Computational notebook: a nanobody against a pectinesterase inhibitor-like protein

The target was a pectinesterase inhibitor-like protein from the plant Dorcoceras hygrometricum, and the sequence used may be a single domain of it. Proteins of this family are best known for restraining enzymes that modify pectin in the plant cell wall.

Target sequence: MGFSCSEKWPNLFISLSLFLLINTKTSDQASDRNLVNEICPKTRNPAFCFHLLGHLGGASLHDLCEASIGPTQDLAFFAADEARVLLMHGRDPALKNVYRSCLGSYEQTSVGLSGVERLLGAGNLRSLPAQASATLAKAGACDRQFQPPASEPAQLKKASSDLEDGCSVVLVISNLLATSAM

The site lay on helices and mixed two kinds of surface. Phe48, Leu52, Pro71, Leu75, Phe77 and Phe78 offered greasy area, while Asp74, Asp81 and Asp162 brought negative charge. His51, Gly70, Arg84 and Lys158 completed the patch.

The binder was a nanobody, a single antibody domain that reaches its target mainly through three loops, CDR1, CDR2 and CDR3. Its residues are counted straight along the chain, not by an antibody numbering scheme.

Starting nanobody: QVQLVESGGGSVQAGGSLRLSCAASGYTSSFFAMGWFRQAPGKEREGVAALVTRTGRTYYADSVKGRFTVSLDNAKNTVYLQMNSLKPEDTALYYCAASEGPSFGTLNLGEYDYWGQGTQVTVSA

The predicted pose of the binder on its target:
């Protein structure tokens, strides 16, 4: 190994050093990559995700998860407010029951997001995906209430879609956090 | 018809303060978000500060964090931008903007439905 490998060692050492320099620069540049670029393509709406998180390049998964929860709660409150207005001012008794159910689903989405926040703060990362997945399902529940010929109001359809996009971001990050906790 | 009218712009020396106001009128429902954008000569318009009207959650560009404060007076439908420790690079035309529906990425100008005409802020060295 020692002196019998001197010719191989200098050539191997030079090649290994150049390989390490190339790999360390490539790995360092890759490891310095914005985690947002890894998260957002996996979400329901990547453009939405980049708008939400794109300014947080270099942030940890934990910080990105935290950063996604508050804005998604804002969407849940907005969706609940839209449903509440429709419930209060609607004239069709059958649609009132649907709007009441939608309101409940959005409120449960908000509760679910608070649950994600608590699990994250407690370091219970293995439970995050189940909580986030259930939260996303609640976000989509209103849309499923509208069966033909009943037509979903455009404001609810958009509110649900935006909320699901936010919940999808939370879920993708939750999955990554749980995997890192193996 | 929604109108946003900015006021409070002017000239100030570096280190000084200004408070911008934006009054909304012609408005029949709650805005989701209101915010401030700016455009310096030869540059693209950029987000400065914004807030979500229901929750009061605020967003700031990194360049203004700790110096600028956005706030809302719901009773007057007026959003404010308190600008402290002003720097020459803060010189720009400042625009008020509002979004009717959910606006995610509240510092992204494409998410805003209504715009004011702007108020000039000039900061001299």
């Amino acid at each position: 190994m020692g002196f019998s490998c001197s010719e191989k060692w200098p050539n191997l050492f030079i090649s290994l050093s150049l390989f390490l320099l190339i790999n360390t620069k490539t790995s360092d540049q890759a490891s310095d990559r914005n985690l947002v670029n890894e998260i957002c393509p996996k979400t329901r709406n990547p453009a939405f995700c980049f708008h939400l998180l794109g300014h947080l390049g270099g942030a940890s998964l934990h910080d990105l998860c935290e950063a996604s929860i508050g804005p998604t709660q804002d969407l849940a409150f907005f969706a609940a407010d839209e449903a509440r207005v429709l419930l209060m001012h609607g004239r069709d008794p059958a649609l009132k029951n649907v709007y009441r159910s939608c309101l409940g689903s959005y409120e449960q989405t908000s509760v679910g997001l608070s649950g994600v926040e608590r699990l994250l703060g407690a370091g219970n990362l293995r439970s995050l995906p189940a909580q986030a997945s259930a939260t996303l399902a609640k976000a989509g529940a209103c849309d499923r209430q509208f069966q033909p010929p009943a037509s979903e109001p455009a404001q609810l359809k958009k509110a649900s879609s935006d909320l699901e996009d936010g919940c999808s971001v939370v879920l993708v990050i939750s999955n990554l956090l749980a995997t890192s906790a193996m | 018809q929604v109108q946003l009218v900015e006021s409070g712009g002017g000239s100030v020396q570096a280190g000084g303060s200004l408070r911008l106001s934006c009054a909304a009128s012609g408005y029949t429902s709650s805005f989701f978000a209101m915010g401030w954008f700016r455009q310096a000569p030869g540059k693209e318009r950029e987000g400065v500060a914004a807030l979500v009207t229901r929750t009061g959650r605020t967003y700031y560009a990194d360049s203004v964090k700790g110096r600028f404060t956005v706030s809302l007076d719901n009773a007057k439908n007026t959003v404010y931008l308190q600008m402290n420790s002003l720097k020459p690079e803060d010189t720009a035309l400042y625009y008020c903007a509002a979004s009717e529906g959910p606006s995610f990425g509240t510092l992204n100008l494409g998410e805003y439905d209504y715009w004011g005409q702007g108020t000039q802020v000039t900061v001299s060295a």

In the starting model, Phe32 of CDR1 and Pro102 and Phe104 of CDR3 covered the greasy area. Arg54, Thr55 and Arg57 of CDR2 dealt mostly with the acidic residues, and Val52 lay against Asp74. The structures and the changes in binding described here are all a computational model's predictions; none was observed in an experiment. Each trial was compared with the current lead, the best design up to that point.

Trial 1 combined two CDR2 replacements, R57P + Y59K. Arg57 had formed a salt bridge with target Asp74 and a side-chain hydrogen bond to the backbone of Gly70, while Tyr59 only grazed Pro71 and Asp74. The pair was predicted to make binding much weaker, so the starting design remained the current lead. The model could not place either new side chain reliably. Proline has no charge to offer Asp74, which probably contributed, though the share due to Y59K was not separated.

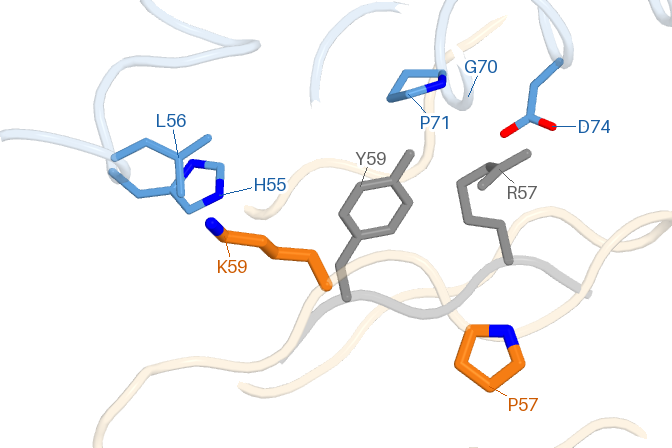
Close-up of R57P + Y59K, with the old side chains in gray, the new ones in orange and target residues His55, Leu56, Gly70, Pro71 and Asp74 in blue. These views use one predicted model apiece and draw its polar contacts as dashes; the text follows the consensus of the predictions, so the two can differ.

Trial 2 turned to CDR3 with P102R + G105Q. Pro102 had rested against Leu75 and Phe78 of the target, and Gly105 had come only marginally close to His51 and Leu52. With both swapped in, the nanobody was predicted to end up a weaker binder, and the lead stood. Arg102 now reached Asp162 and formed a salt bridge, and Gln105 hydrogen-bonded to the backbone of His51. However, the whole pose shifted, and Thr55 lost its packing against Asp74. The new polar contacts may not have repaid the lost greasy contact at Leu75 and Phe78.

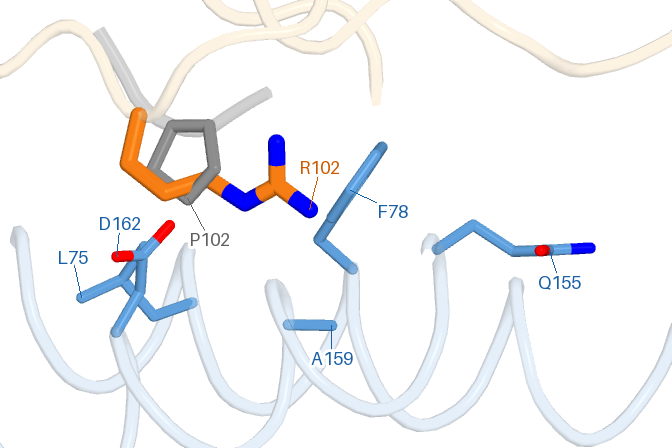
Close-up of P102R, with target residues Leu75, Phe78, Gln155, Ala159 and Asp162.

Trial 3 returned to Arg57, still paired with Asp74 and Gly70 in the lead, and joined it to Gly105 as R57Q + G105V. Compared with the current lead, the double replacement was predicted to reduce affinity for the target sharply, and it was set aside. Neither new residue had a dependable placement. Glutamine is polar but uncharged, so it could not replace the salt bridge to Asp74; that is a likely part of the loss, with the effect of G105V unresolved.

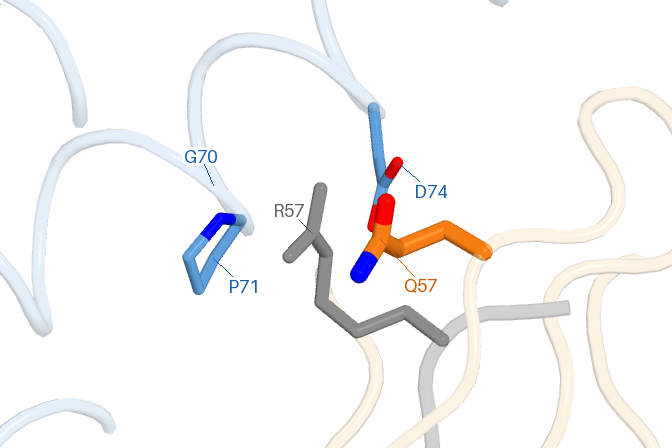
Close-up of R57Q, with target residues Gly70, Pro71 and Asp74.

Trial 4 brought S99M + G110S, both in CDR3. Neither Ser99 nor Gly110 had kept any lasting contact with the target. The pair was predicted to make binding much stronger, and the design carrying Met99 and Ser110 became the current lead. The new residues made no lasting contact with the target either, so the interface does not explain the gain. An indirect effect on the loop is possible, and the two contributions could not yet be told apart.

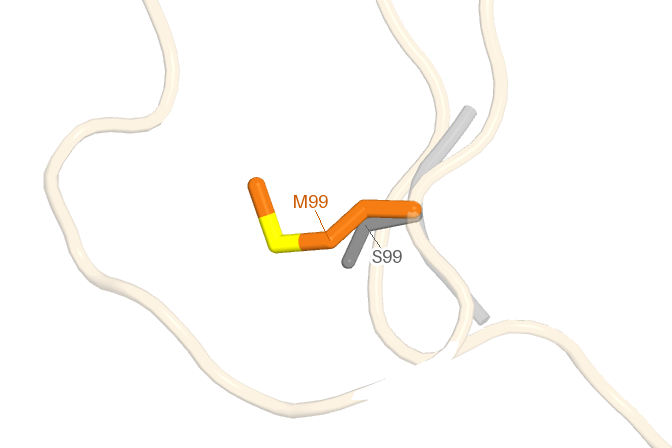
Close-up of S99M, where no target residue is close enough to be drawn.

Trial 5 tested T106S in CDR3, at a position without steady contact to the target. With this single replacement swapped in, the nanobody was predicted to end up a much weaker binder, and the lead was kept. Ser106 also made no steady contact. Serine keeps the hydroxyl of threonine but lacks its methyl group, so that small greasy group may matter within the binder itself; the contacts do not settle it.

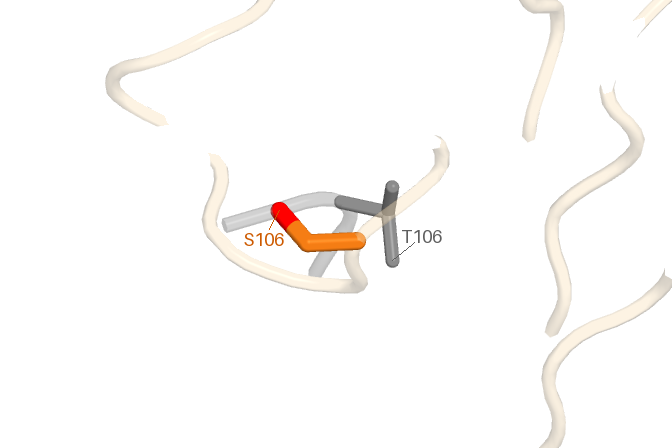
Close-up of T106S, with no target residue near enough to be drawn.

Trial 6 set T106S beside a CDR1 replacement, as T28I + T106S. Thr28, like Thr106, had no stable contact with the target. Compared with the current lead, the pair was predicted to reduce affinity for the target by a wide margin, and it was not carried forward. Both new residues stayed clear of the target. Since T106S had already been costly alone, it probably accounted for much of the loss, but this trial could not show what T28I did.

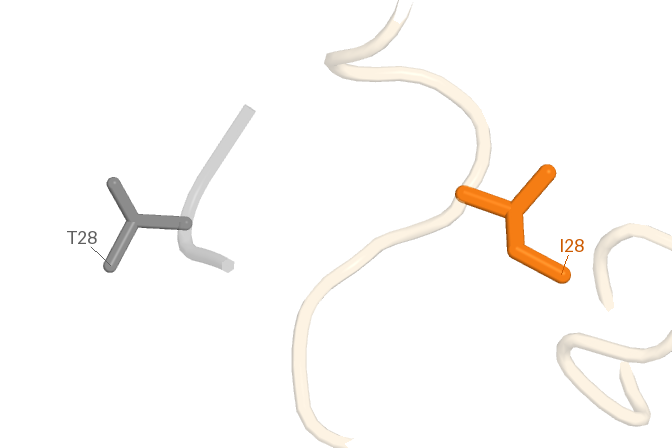
Close-up of T28I from the paired replacement, with no target residue close enough to be drawn.

Trial 7 changed two CDR2 residues, V52K + R57S. In the current lead, Val52 lay against Asp74, while Arg57 held its salt bridge to Asp74, its hydrogen bond to the Gly70 backbone and packing against Gly70 and Pro71. The double replacement was predicted to make binding much weaker, leaving the lead unchanged. Neither Lys52 nor Ser57 could be placed with confidence. Serine is short and uncharged, so the loss of arginine's charge again offers a plausible reason, though V52K may also have contributed.

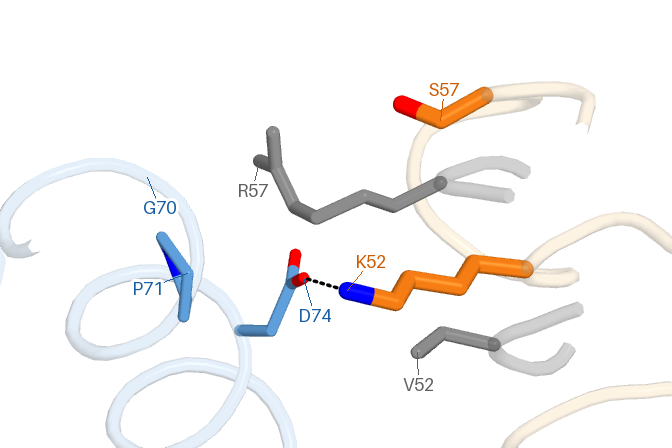
Close-up of V52K + R57S, with target residues Gly70, Pro71 and Asp74.

Trial 8 replaced a CDR3 leucine with proline, L107P. Leu107 had no lasting contact with the target. With the replacement swapped in, the nanobody was predicted to end up a far weaker binder, and the lead stayed in place. Pro107 made no lasting contact either. Proline restricts the backbone, so a disturbed loop shape is a reasonable inference, but the interface contacts do not show it.

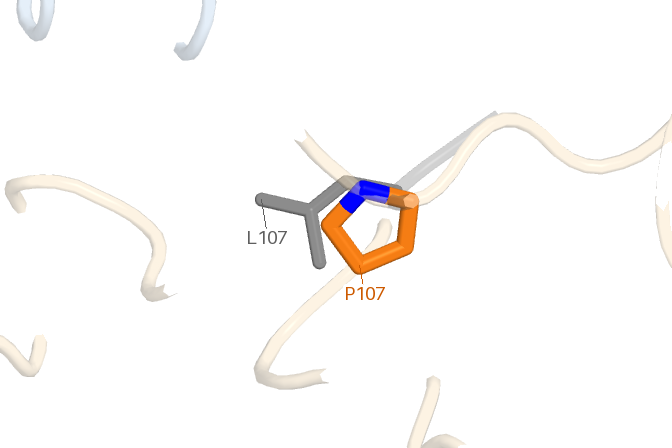
Close-up of L107P, with no target residue within drawing distance.

Trial 9 took T28I alone, again at a CDR1 position without steady contact to the target. Compared with the current lead, it was predicted to preserve affinity for the target at about the same level, and the lead kept its threonine. Ile28 made no steady contact. Its distance from the interface fits the small effect, and the result suggests that T28I was not the main burden in trial 6.

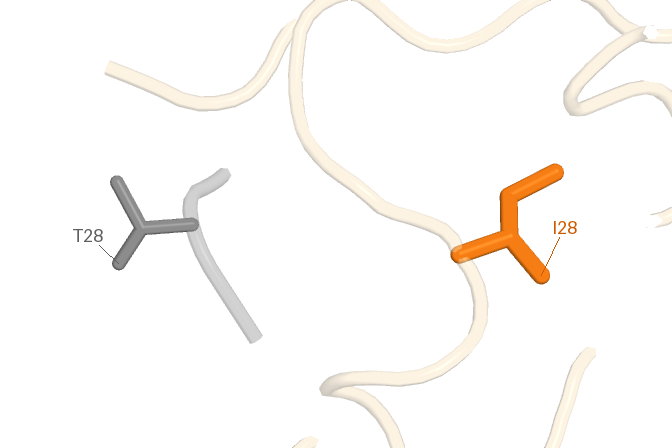
Close-up of T28I as a single replacement, with no target residue close enough to be drawn.

Trial 10 paired T55L + F104P. Thr55 had hydrogen-bonded to Asp74 and packed against Asp74 and Phe77, while Phe104 had spread over Phe48, Leu52, Pro71 and Leu75. The pair was predicted to make binding much weaker, and it was dropped. Leu55 kept the packing but not the hydrogen bond; Pro104 still met Phe48 and Leu52 but lost Pro71 and Leu75. Proline's smaller, non-aromatic side chain probably covered the greasy patch less well, though the loss could not be divided between the two positions.

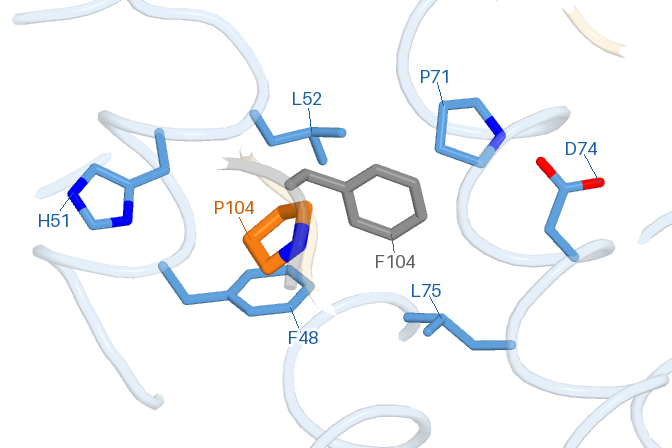
Close-up of F104P, with target residues Phe48, His51, Leu52, Pro71, Asp74 and Leu75.

Trial 11 joined R54K in CDR2 to E100W in CDR3. Arg54 had formed a salt bridge with Asp81 and packed against Phe77, with the like charge of target Arg84 nearby; Glu100 had only skimmed Phe78. With both swapped in, the nanobody was predicted to end up a much weaker binder, so the lead was retained. Lys54 kept the salt bridge but lost Phe77, and Trp100 gained no firmer hold on Phe78. Phe104 picked up His51, while Arg57 lost Pro71. Charge alone may not have replaced arginine's broader side chain, but the bulky tryptophan could equally have mattered.

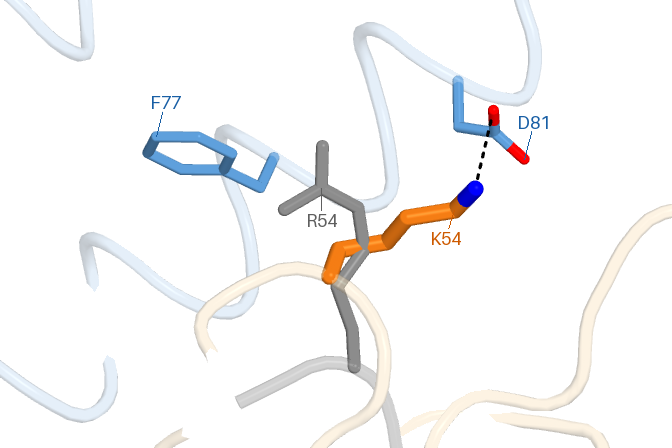
Close-up of R54K, with target residues Phe77 and Asp81.

Trial 12 combined P102A + G105V in CDR3. Pro102 had packed against Leu75 and Phe78, and Gly105 had lightly touched His51. Compared with the current lead, the pair was predicted to reduce affinity for the target, and it went no further. Ala102 kept Phe78 and gained a hydrogen bond from its backbone to Lys158, but lost Leu75. Val105 had no stable contact; elsewhere, Phe104 gained His51 and Arg57 lost Pro71. Alanine's smaller side chain may have given less greasy cover, with the part played by G105V unknown.

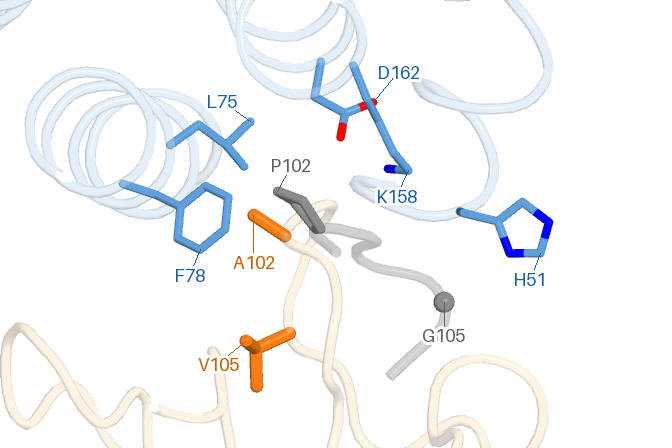
Close-up of P102A + G105V, with target residues His51, Leu75, Phe78, Lys158 and Asp162.

Trial 13 made one CDR3 replacement, N108T. Asn108 had only a slight contact with His51 of the target. The replacement was predicted to make binding stronger, and Thr108 joined Met99 and Ser110 in the new current lead. Thr108 no longer had a steady contact with His51, so direct contact does not account for the gain.

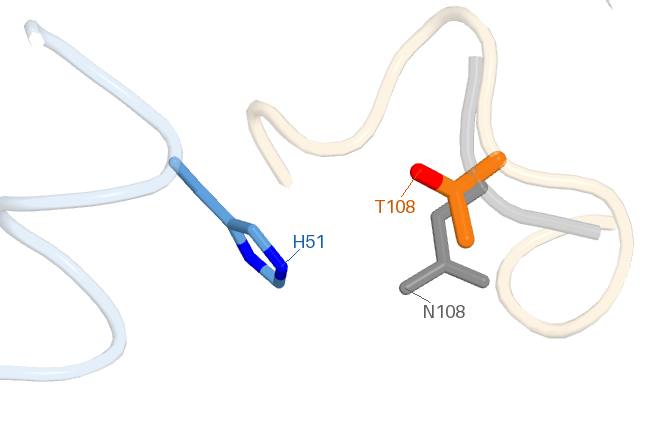
Close-up of N108T, with target residue His51.

Trial 14 tested F32M in CDR1. Phe32 had packed against Leu75 and Phe78. With methionine swapped in, the nanobody was predicted to end up a much weaker binder, and Phe32 was kept. Met32 still touched both residues. Nearby, Pro102 lost Leu75 but gained packing against Lys158 and Ala159 and a backbone hydrogen bond to Lys158. Methionine is greasy but not aromatic, so it may have been a poorer partner for Phe78 even with the same neighbors.

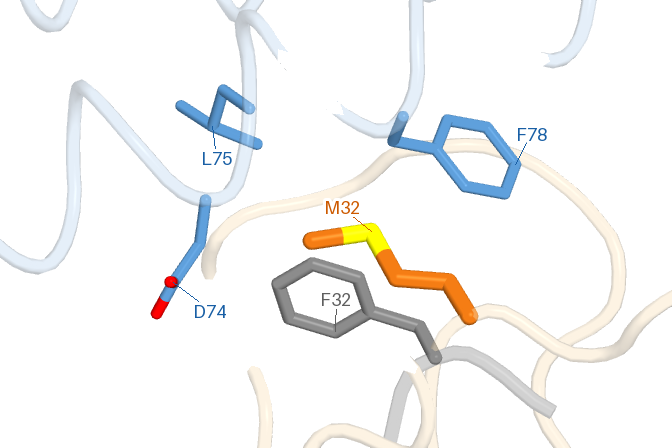
Close-up of F32M, with target residues Asp74, Leu75 and Phe78.

Trial 15 exchanged one greasy CDR2 residue for a slightly larger one, V52I. Val52 had packed against Asp74. Compared with the current lead, the replacement was predicted to preserve affinity for the target at about the same level, and the lead kept its valine. Ile52 held the same contact, which fits the similarity of the two side chains.

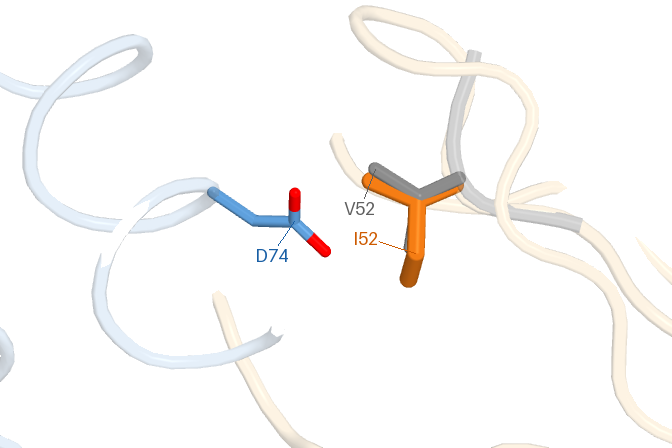
Close-up of V52I, with target residue Asp74.

Trial 16 put serine back at position 99, M99S, with Thr108 and Ser110 still present. Met99 had no lasting contact with the target. The replacement was predicted to make binding much weaker, so methionine stayed. Ser99 was equally free of lasting contact. The trial isolated a large predicted benefit of Met99 in this design, but the contacts leave its cause open; support for the loop from within the binder is one possibility.

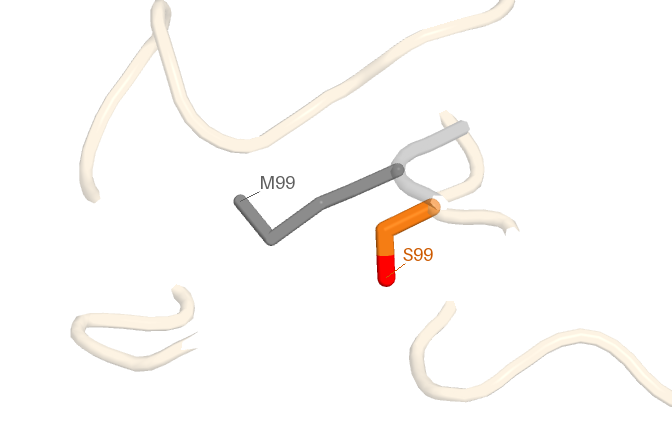
Close-up of M99S, with no target residue close enough to be drawn.

The best design overall was therefore the lead from trial 13, which differed from the start by S99M, N108T and G110S. Its predicted binding was far stronger than that of the starting nanobody, and its interface was modelled with confidence.

Final nanobody: QVQLVESGGGSVQAGGSLRLSCAASGYTSSFFAMGWFRQAPGKEREGVAALVTRTGRTYYADSVKGRFTVSLDNAKNTVYLQMNSLKPEDTALYYCAAMEGPSFGTLTLSEYDYWGQGTQVTVSA

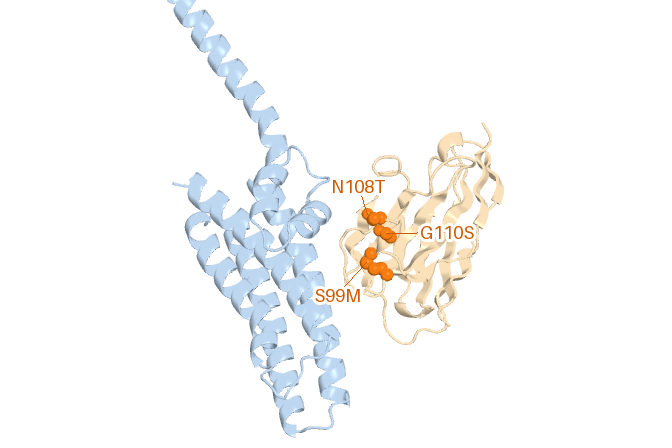
The whole final complex, with the target in pale blue, the binder in pale orange and the side chains that differ from the start as orange spheres.

Taken together, the predictions favor a binder that matches both the charge and the grease of this site. At position 57 they favor arginine, facing Asp74 and Gly70: proline, glutamine and serine all fared far worse, though always beside a second replacement. Arg54, near Asp81 and Phe77, and Thr55, at Asp74, look worth keeping, but they were tested only in pairs. Position 52 accepts valine or isoleucine about equally, while lysine remains doubtful because it was tried only with R57S.

For Leu75 and Phe78, the predictions favor an aromatic residue at 32, where methionine alone was costly, and proline at 102, where arginine and alanine lost in pairs. A broad aromatic side chain at 104 suits Phe48, Leu52, Pro71 and Leu75, although F104P was never tested alone. Changes to Gly105 lost each time, always in company, so caution there is sensible but unproven.

CDR3 residues away from the target also deserve care. The predictions favor methionine at 99, threonine at 106 and 108, and leucine at 107, while the separate effect of Ser110 is unknown. Position 28 tolerated isoleucine. What to avoid, then, is giving up the charge opposite Asp74, shrinking the greasy cover, or treating a residue as free to change merely because it does not touch the target.